The target was the FDX-ACB domain of the phenylalanine--tRNA ligase beta subunit from Anaeromyxobacter dehalogenans.

Target sequence: PRLPAVLRDVAVVVEDAVTAAAVEALVREEPLVEAVILFDVYKGAPLPAGRKNLALAITYRAPDRTLTDAEADAAHGRIVARLRERVGAELR

Starting minibinder sequence: GEKFDAKEFMEDKVEIHAELLKKQPKIIEAIKKGKIDAKDYVKALMKKAEKVKLKILETEEDKKALKEQSKKHFDKMVEAFKKVLAQ

Predicted complex (target, then binder):
């Protein structure tokens, strides 16, 4: 049986040219990520033209231990920082 | 700016979520095998997506309209998912 996962959602605003696949790939660079699901996409007011919001559900799991909330939060923070740096993401 | 039309938004959202499901073969498989209930998944998904949109909307009137239209579109979303699952 699998150890429990920690689930976190994040929504980021990016330029239209940034693909969902690129964002998902950056999320998967984090070792503790088991899965990432794009569950919503939005363009339109009040977002500026040329910007879109991508909503992601991220599953964190380690094969050998149950993650603490602190460990998952740290991984989540690294992902957010990576998205900001690599694709200019802004958190919503 | 543009006037927010919650009904039109939710109609478009049904189509968007159905298209996104097509890209999630593990979820499709889990629903088909009965590991995940389709209606429960839709309910959870719509609630998550609603929360995301509520953070973007600026007026209480628009937020109320979204919440009302989300409830009205639940069955349509389930039917759209069933069509994806049938493929």
């Amino acid at each position: 049986p699998r150890l429990p996962a920690v689930l976190r959602d994040v929504a980021v605003v990016v330029e239209d040219a940034v693909t969902a696949a690129a964002v998902e790939a950056l999320v998967r660079e984090e070792p503790l990520v088991e899965a990432v699901i794009l569950f919503d996409v939005y363009k339109g007011a009040p977002l500026p033209a040329g910007r879109k919001n991508l909503a992601l559900a991220i599953t964190y799991r380690a094969p050998d231990r149950t993650l603490t909330d602190a460990e998952a939060d740290a991984a989540h923070g690294r992902i957010v920082a990576r998205l900001r740096e690599r694709v200019g993401a802004e958190l919503r | 700016g543009e006037k927010f039309d919650a009904k039109e938004f939710m109609e478009d959202k049904v189509e968007i979520h159905a298209e996104l499901l097509k890209k999630q073969p593990k979820i499709i498989e889990a629903i088909k095998k009965g590991k995940i209930d389709a209606k429960d998944y839709v309910k959870a998904l719509m609630k998550k997506a609603e929360k995301v949109k509520l953070k973007i909307l600026e007026t209480e009137e628009d937020k109320k309209a979204l919440k009302e239209q989300s409830k009205k579109h639940f069955d349509k979303m389930v039917e759209a998912f069933k069509k994806v699952l049938a493929q």

All structures and binding effects described here, however plausible, were computed rather than measured.

## Variant 1: L20N/L45F/I56A

In the starting design, binder L20 (helix 1) lay against target L38, F39 and D40. On helix 3, L45 touched target F39, and I56 met target P46 and N53. The variant ranked far below the start and could not be placed reliably on the target. Lost hydrophobic packing may have contributed, but no single substitution could be blamed.

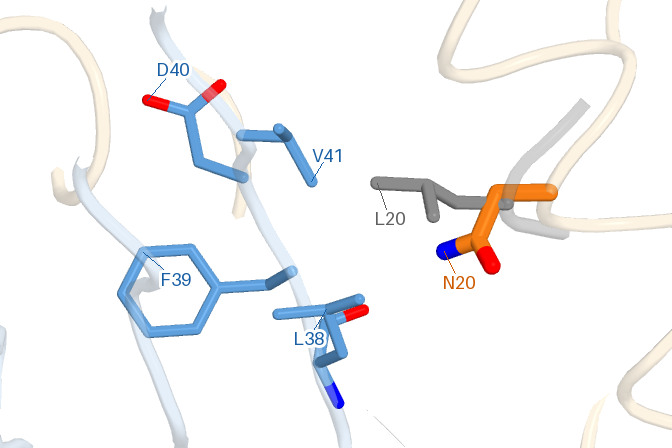
L20N, overlaid on the earlier pose, near target L38, F39, D40 and V41, with the old side chain gray, the new one orange and target residues blue. Only one of the repeated predictions is pictured each time, with dashes for its possible hydrogen bonds; the text follows the consensus of the predictions, so the two can differ.

## Variant 2: H17Y/K48L/V52W

Binder H17 (helix 1) hydrogen-bonded to the backbone of target F39 and touched D40. On helix 3, K48 formed a salt bridge with target D9 and leaned on F39, while V52 contacted target F39 and A55. The modelled interaction became much weaker, and no dependable pose emerged. Disturbing two polar contacts together was a possible cause.

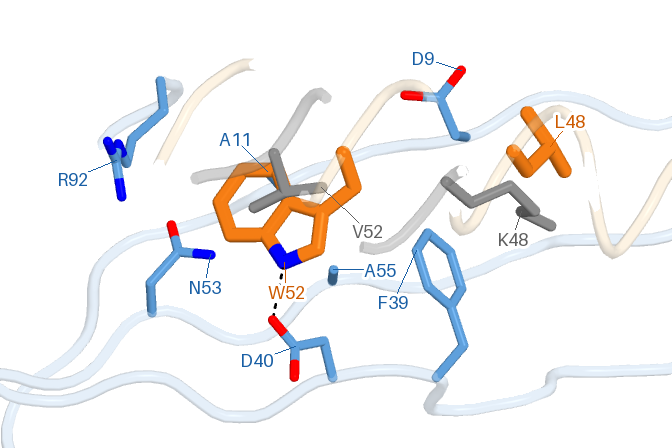
V52W and K48L near target D9, A11, F39 and A55.

## Variant 3: K13L/A49K/V52Y

Binder K13 (helix 1) formed a salt bridge with target D40 and a hydrogen bond to the V41 backbone. On helix 3, A49 touched target D40, and V52 met target F39 and A55. This combination ranked far worse than the start, with its binding mode unresolved. Leucine cannot make either polar contact of K13, although its effect was not isolated.

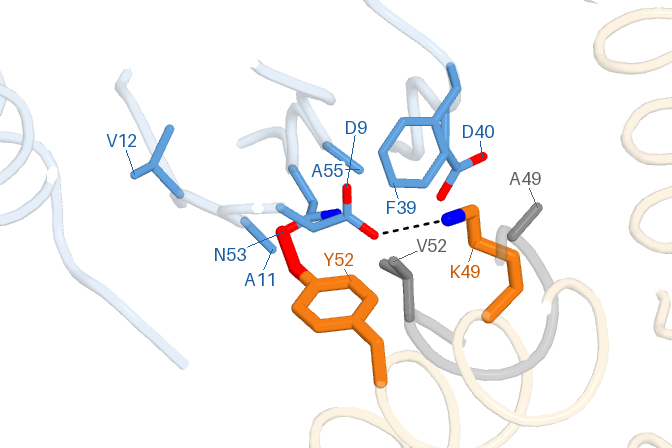
V52Y and A49K near target F39, D40 and A55.

## Variant 4: L20V/L45W/A49E

Binder L20, L45 and A49 all rested on the target strand spanning L38 to D40. Replacing them sharply lowered the ranking and left no trustworthy pose. Glutamate may have been repelled by target D40, or the resized hydrophobic side chains may have fitted poorly.

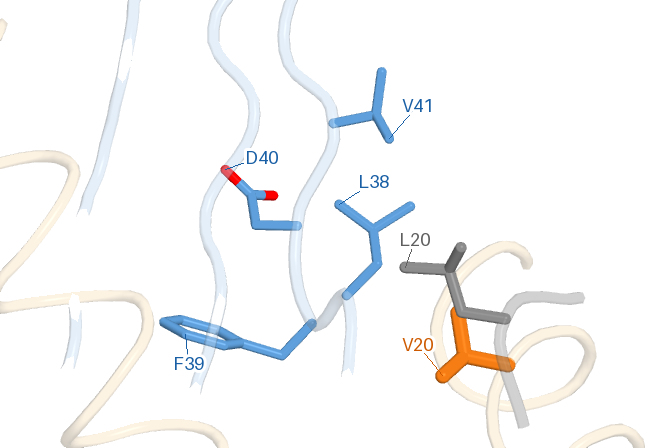
L20V beside target L38, F39, D40 and V41.

## Variant 5: H17N/V52Y/I56S

Binder H17 had contacted target F39 and D40, V52 target F39 and A55, and I56 target P46 and N53. Relative to the start, the modelled interaction was far weaker. The complex was too uncertain to interpret, though serine would offer much less nonpolar surface to target P46.

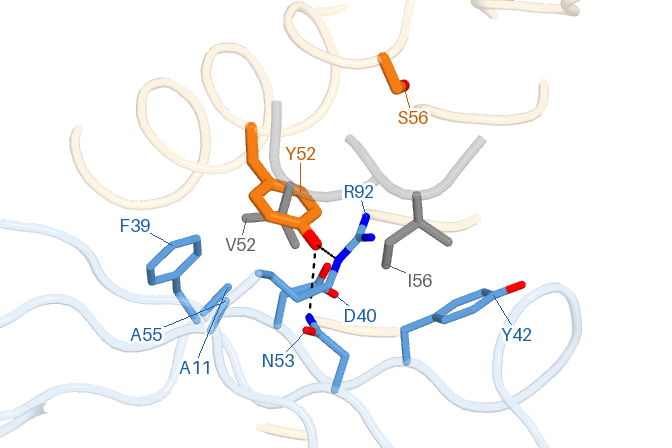
V52Y and I56S near target F39, Y42, N53 and A55.

## Variant 6: E58W

Binder E58, in the loop after helix 3, lay against target P46. The tryptophan variant ranked lower than the start. W58 still touched that proline and gained no other partner, so the contacts did not explain the decline.

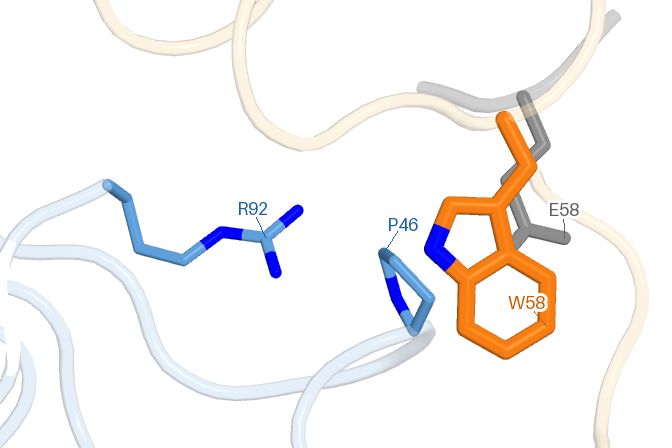
E58W with target P46 and R92.

## Variant 7: K48I

Binder K48 paired with target D9 and lay alongside F39. With isoleucine there, the design ranked far worse and had no reliable pose. Isoleucine is hydrophobic but uncharged, which suggested that the salt bridge mattered.

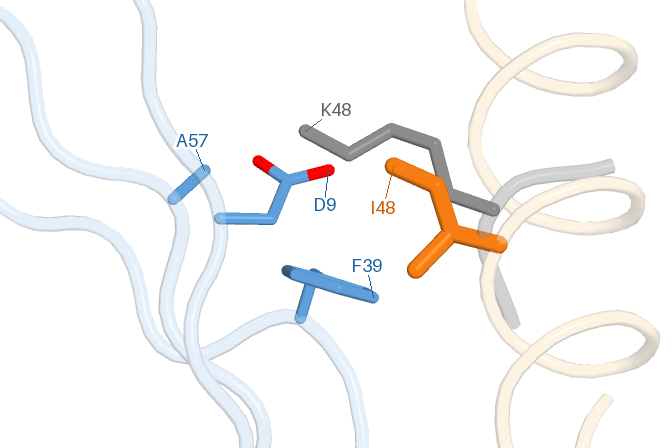
K48I, overlaid on the earlier pose, near target D9, F39 and A57.

## Variant 8: H17L

Binder H17 supplied a hydrogen bond to the target F39 backbone and rested on D40. The modelled interaction weakened. L17 only grazed those residues, and binder V52 and E58 lost contact with target A55 and P46, respectively. Leucine's inability to make a side-chain hydrogen bond was a likely cause.

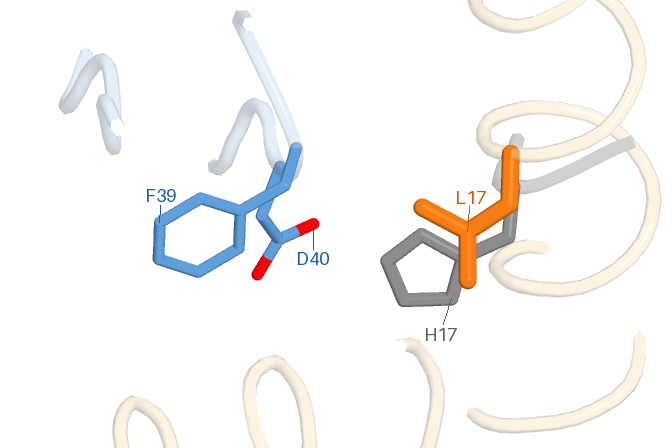
H17L beside target F39 and D40.

## Variant 9: H17F/I27F/I56F

Binder H17 engaged target F39 and D40, I27 (helix 2) scarcely reached target I37, and I56 touched target P46 and N53. Placing phenylalanine at all three sites gave a much lower ranking than the start. No credible pose was obtained, so crowding could not be distinguished from loss of the histidine's hydrogen bond.

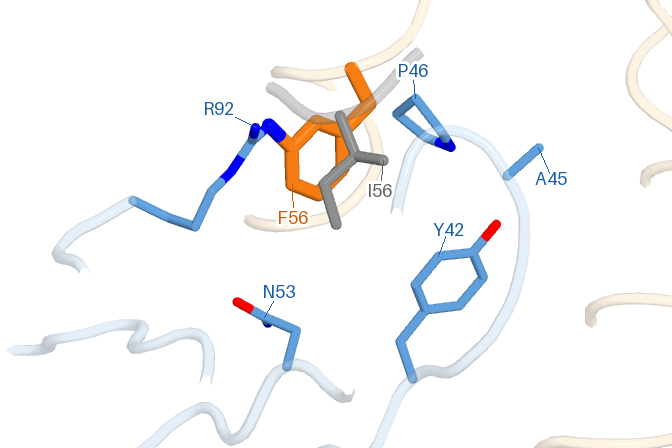
I56F near target Y42, P46 and N53.

## Variant 10: H17F

Here binder H17, the partner of the target F39 backbone and D40, was replaced alone. The variant ranked worse than the start. F17 kept the packing against target D40 but not the hydrogen bond, implying that a ring alone was insufficient.

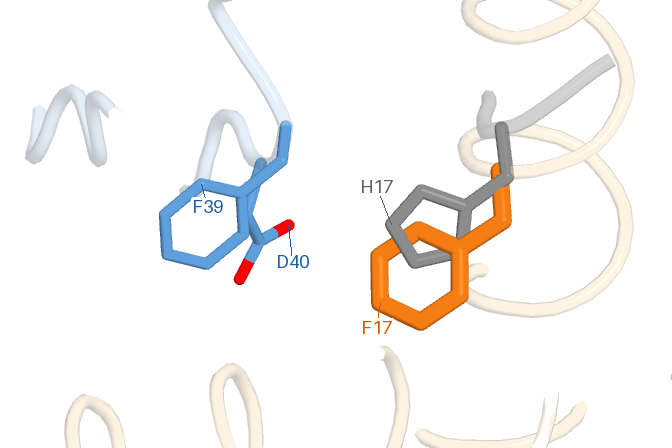
H17F beside target F39 and D40.

## Variant 11: H17I

The same binder histidine, adjoining target F39 and D40, was changed to isoleucine. The ranking fell. I17 made only marginal contact with target F39, although binder V52 gained contact with target A11. Like leucine and phenylalanine, isoleucine pointed to a need for hydrogen bonding here.

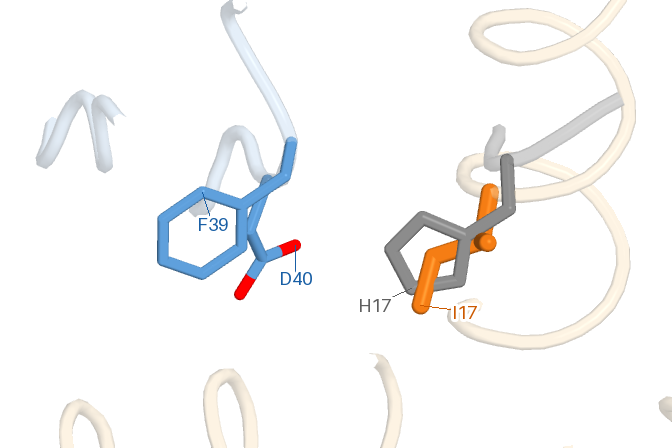
H17I beside target F39 and D40.

## Variant 12: K48H

Histidine replaced binder K48, which had contacted target D9 and F39. The modelled interaction became far weaker, and the binder's placement was uncertain. Being shorter and mostly neutral, histidine probably could not sustain the salt bridge.

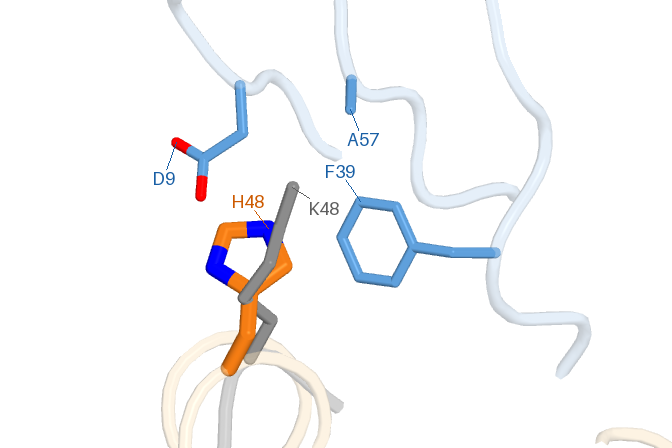
K48H near target D9, F39 and A57.

## Variant 13: L45F/I56V/E58V

Binder L45 sat against target F39, I56 against target P46 and N53, and E58 against the same proline. Together the substitutions ranked far below the start. Without a dependable pose, disruption near target F39 could not be separated from disruption near P46.

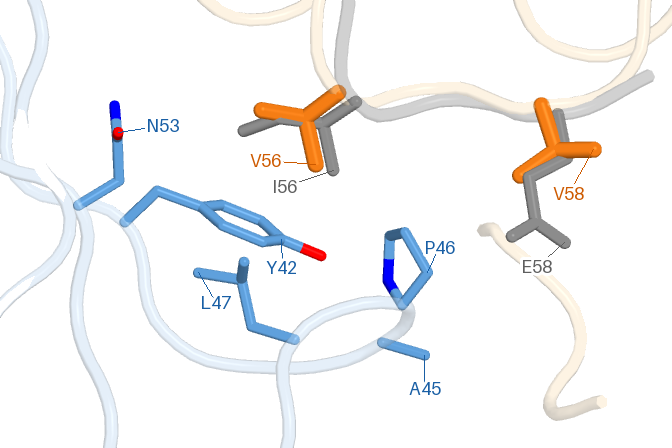
I56V and E58V near target Y42, P46, L47 and N53.

## Variant 14: I56V

Binder I56, which touched target P46 and N53, was shortened by one carbon. This variant ranked lower than the start. V56 contacted target Y42, P46 and R92 but not N53, and binder E58 lost contact with target P46. The longer isoleucine may have seated this end of helix 3 better.

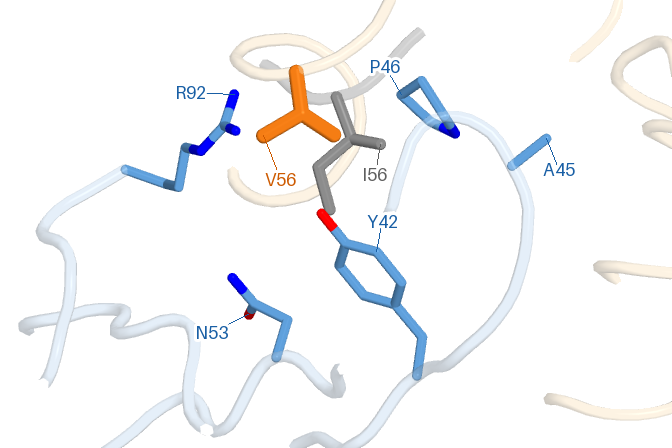
I56V with target Y42, P46, N53 and R92.

## Variant 15: K48F

Phenylalanine took the place of binder K48, next to target D9 and F39. The design ranked much worse and yielded no reliable complex. All three replacements at this site thus supported a role for the positive charge opposite target D9.

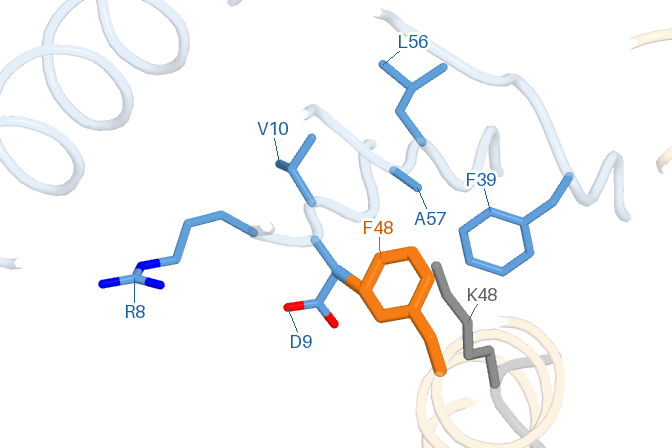
K48F near target D9, F39 and A57.

## Variant 16: F9V

Binder F9 (helix 1) rested against target Y42. With valine, the design ranked far higher than the start and became the current lead. V9 still touched Y42, while binder K53 (helix 3) exchanged its hydrogen bond to that tyrosine for a salt bridge with target D40. The smaller side chain may have allowed an adjustment that favored this charge pair.

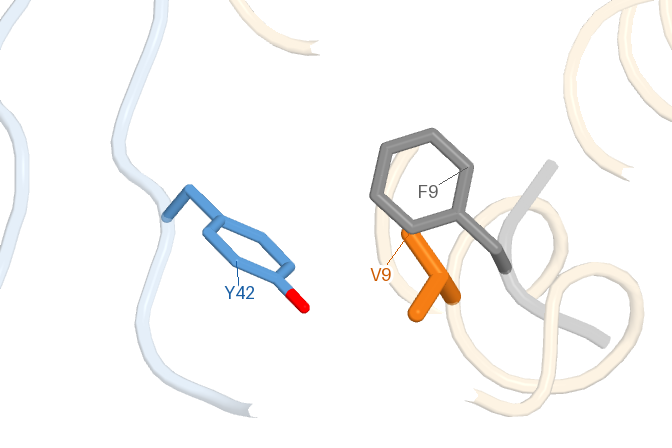
F9V beside target Y42.

## Variant 17: K13R/I16W/V52Y

These substitutions were added to the current lead, which carried F9V. Binder K13 had engaged target D40 and the V41 backbone, I16 (helix 1) had hardly reached target V41, and V52 had touched target F39 and A55. The modelled interaction grew stronger, and this variant became the current lead.

R13 kept the backbone hydrogen bond but lost the contacts with target D40. W16 spread across target L38 to V41, and Y52 met target D9, A11 and F39. Binder I56 gained contact with target Y42, whereas binder L20 and Q24 lost target L38 and I37, respectively. Broader aromatic coverage of the strands plausibly outweighed these losses, but no substitution could be credited alone. V52Y had also appeared in two much poorer variants, so its companions probably mattered.

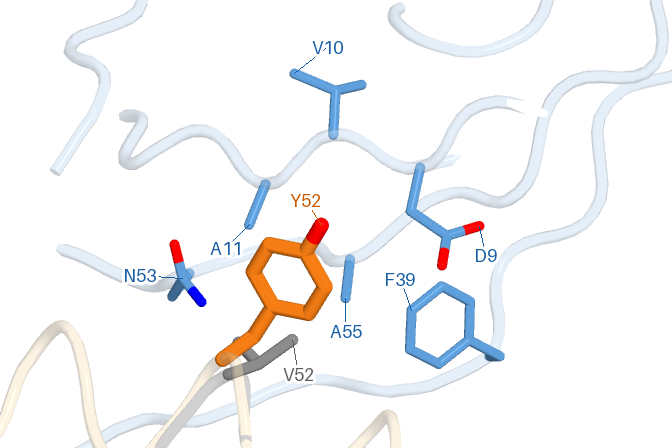
V52Y near target D9, A11 and F39.

## Final design and target preferences

The best design was variant 17, which carried F9V/K13R/I16W/V52Y, ranked far better than the start and had a confidently predicted interface.

Final sequence: GEKFDAKEVMEDRVEWHAELLKKQPKIIEAIKKGKIDAKDYVKALMKKAEKYKLKILETEEDKKALKEQSKKHFDKMVEAFKKVLAQ

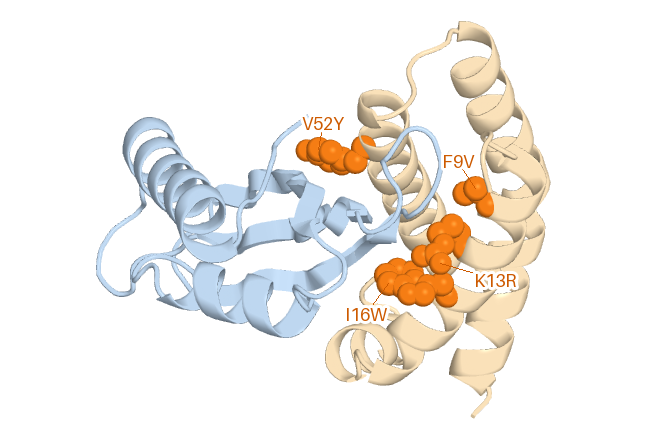
The whole final complex, with the target pale blue, the binder pale orange and side chains that differ from the start as orange spheres.

The predictions favored a binder that covered the target's L38 to Y42 strand with nonpolar side chains and supplied partners for its aspartates. The clearest preferences were lysine at binder position 48, paired with target D9, and histidine at 17, which in the final model hydrogen-bonded to target D40. Binder K53 also paired with that aspartate, and R13 bonded to the target V41 backbone.

For packing, the predictions preferred valine to phenylalanine at binder position 9, against target Y42, and isoleucine to valine at 56, against the target's P46 loop. Aromatic W16 and Y52 were favored as a set with R13. Binder L45 and A49 remained against target F39 and D40, respectively, having been changed only in combinations that ranked far lower.

The changes to avoid, by these predictions, were removal of the charge at binder position 48, nonpolar side chains at 17, a shorter side chain at 56 and tryptophan at 58.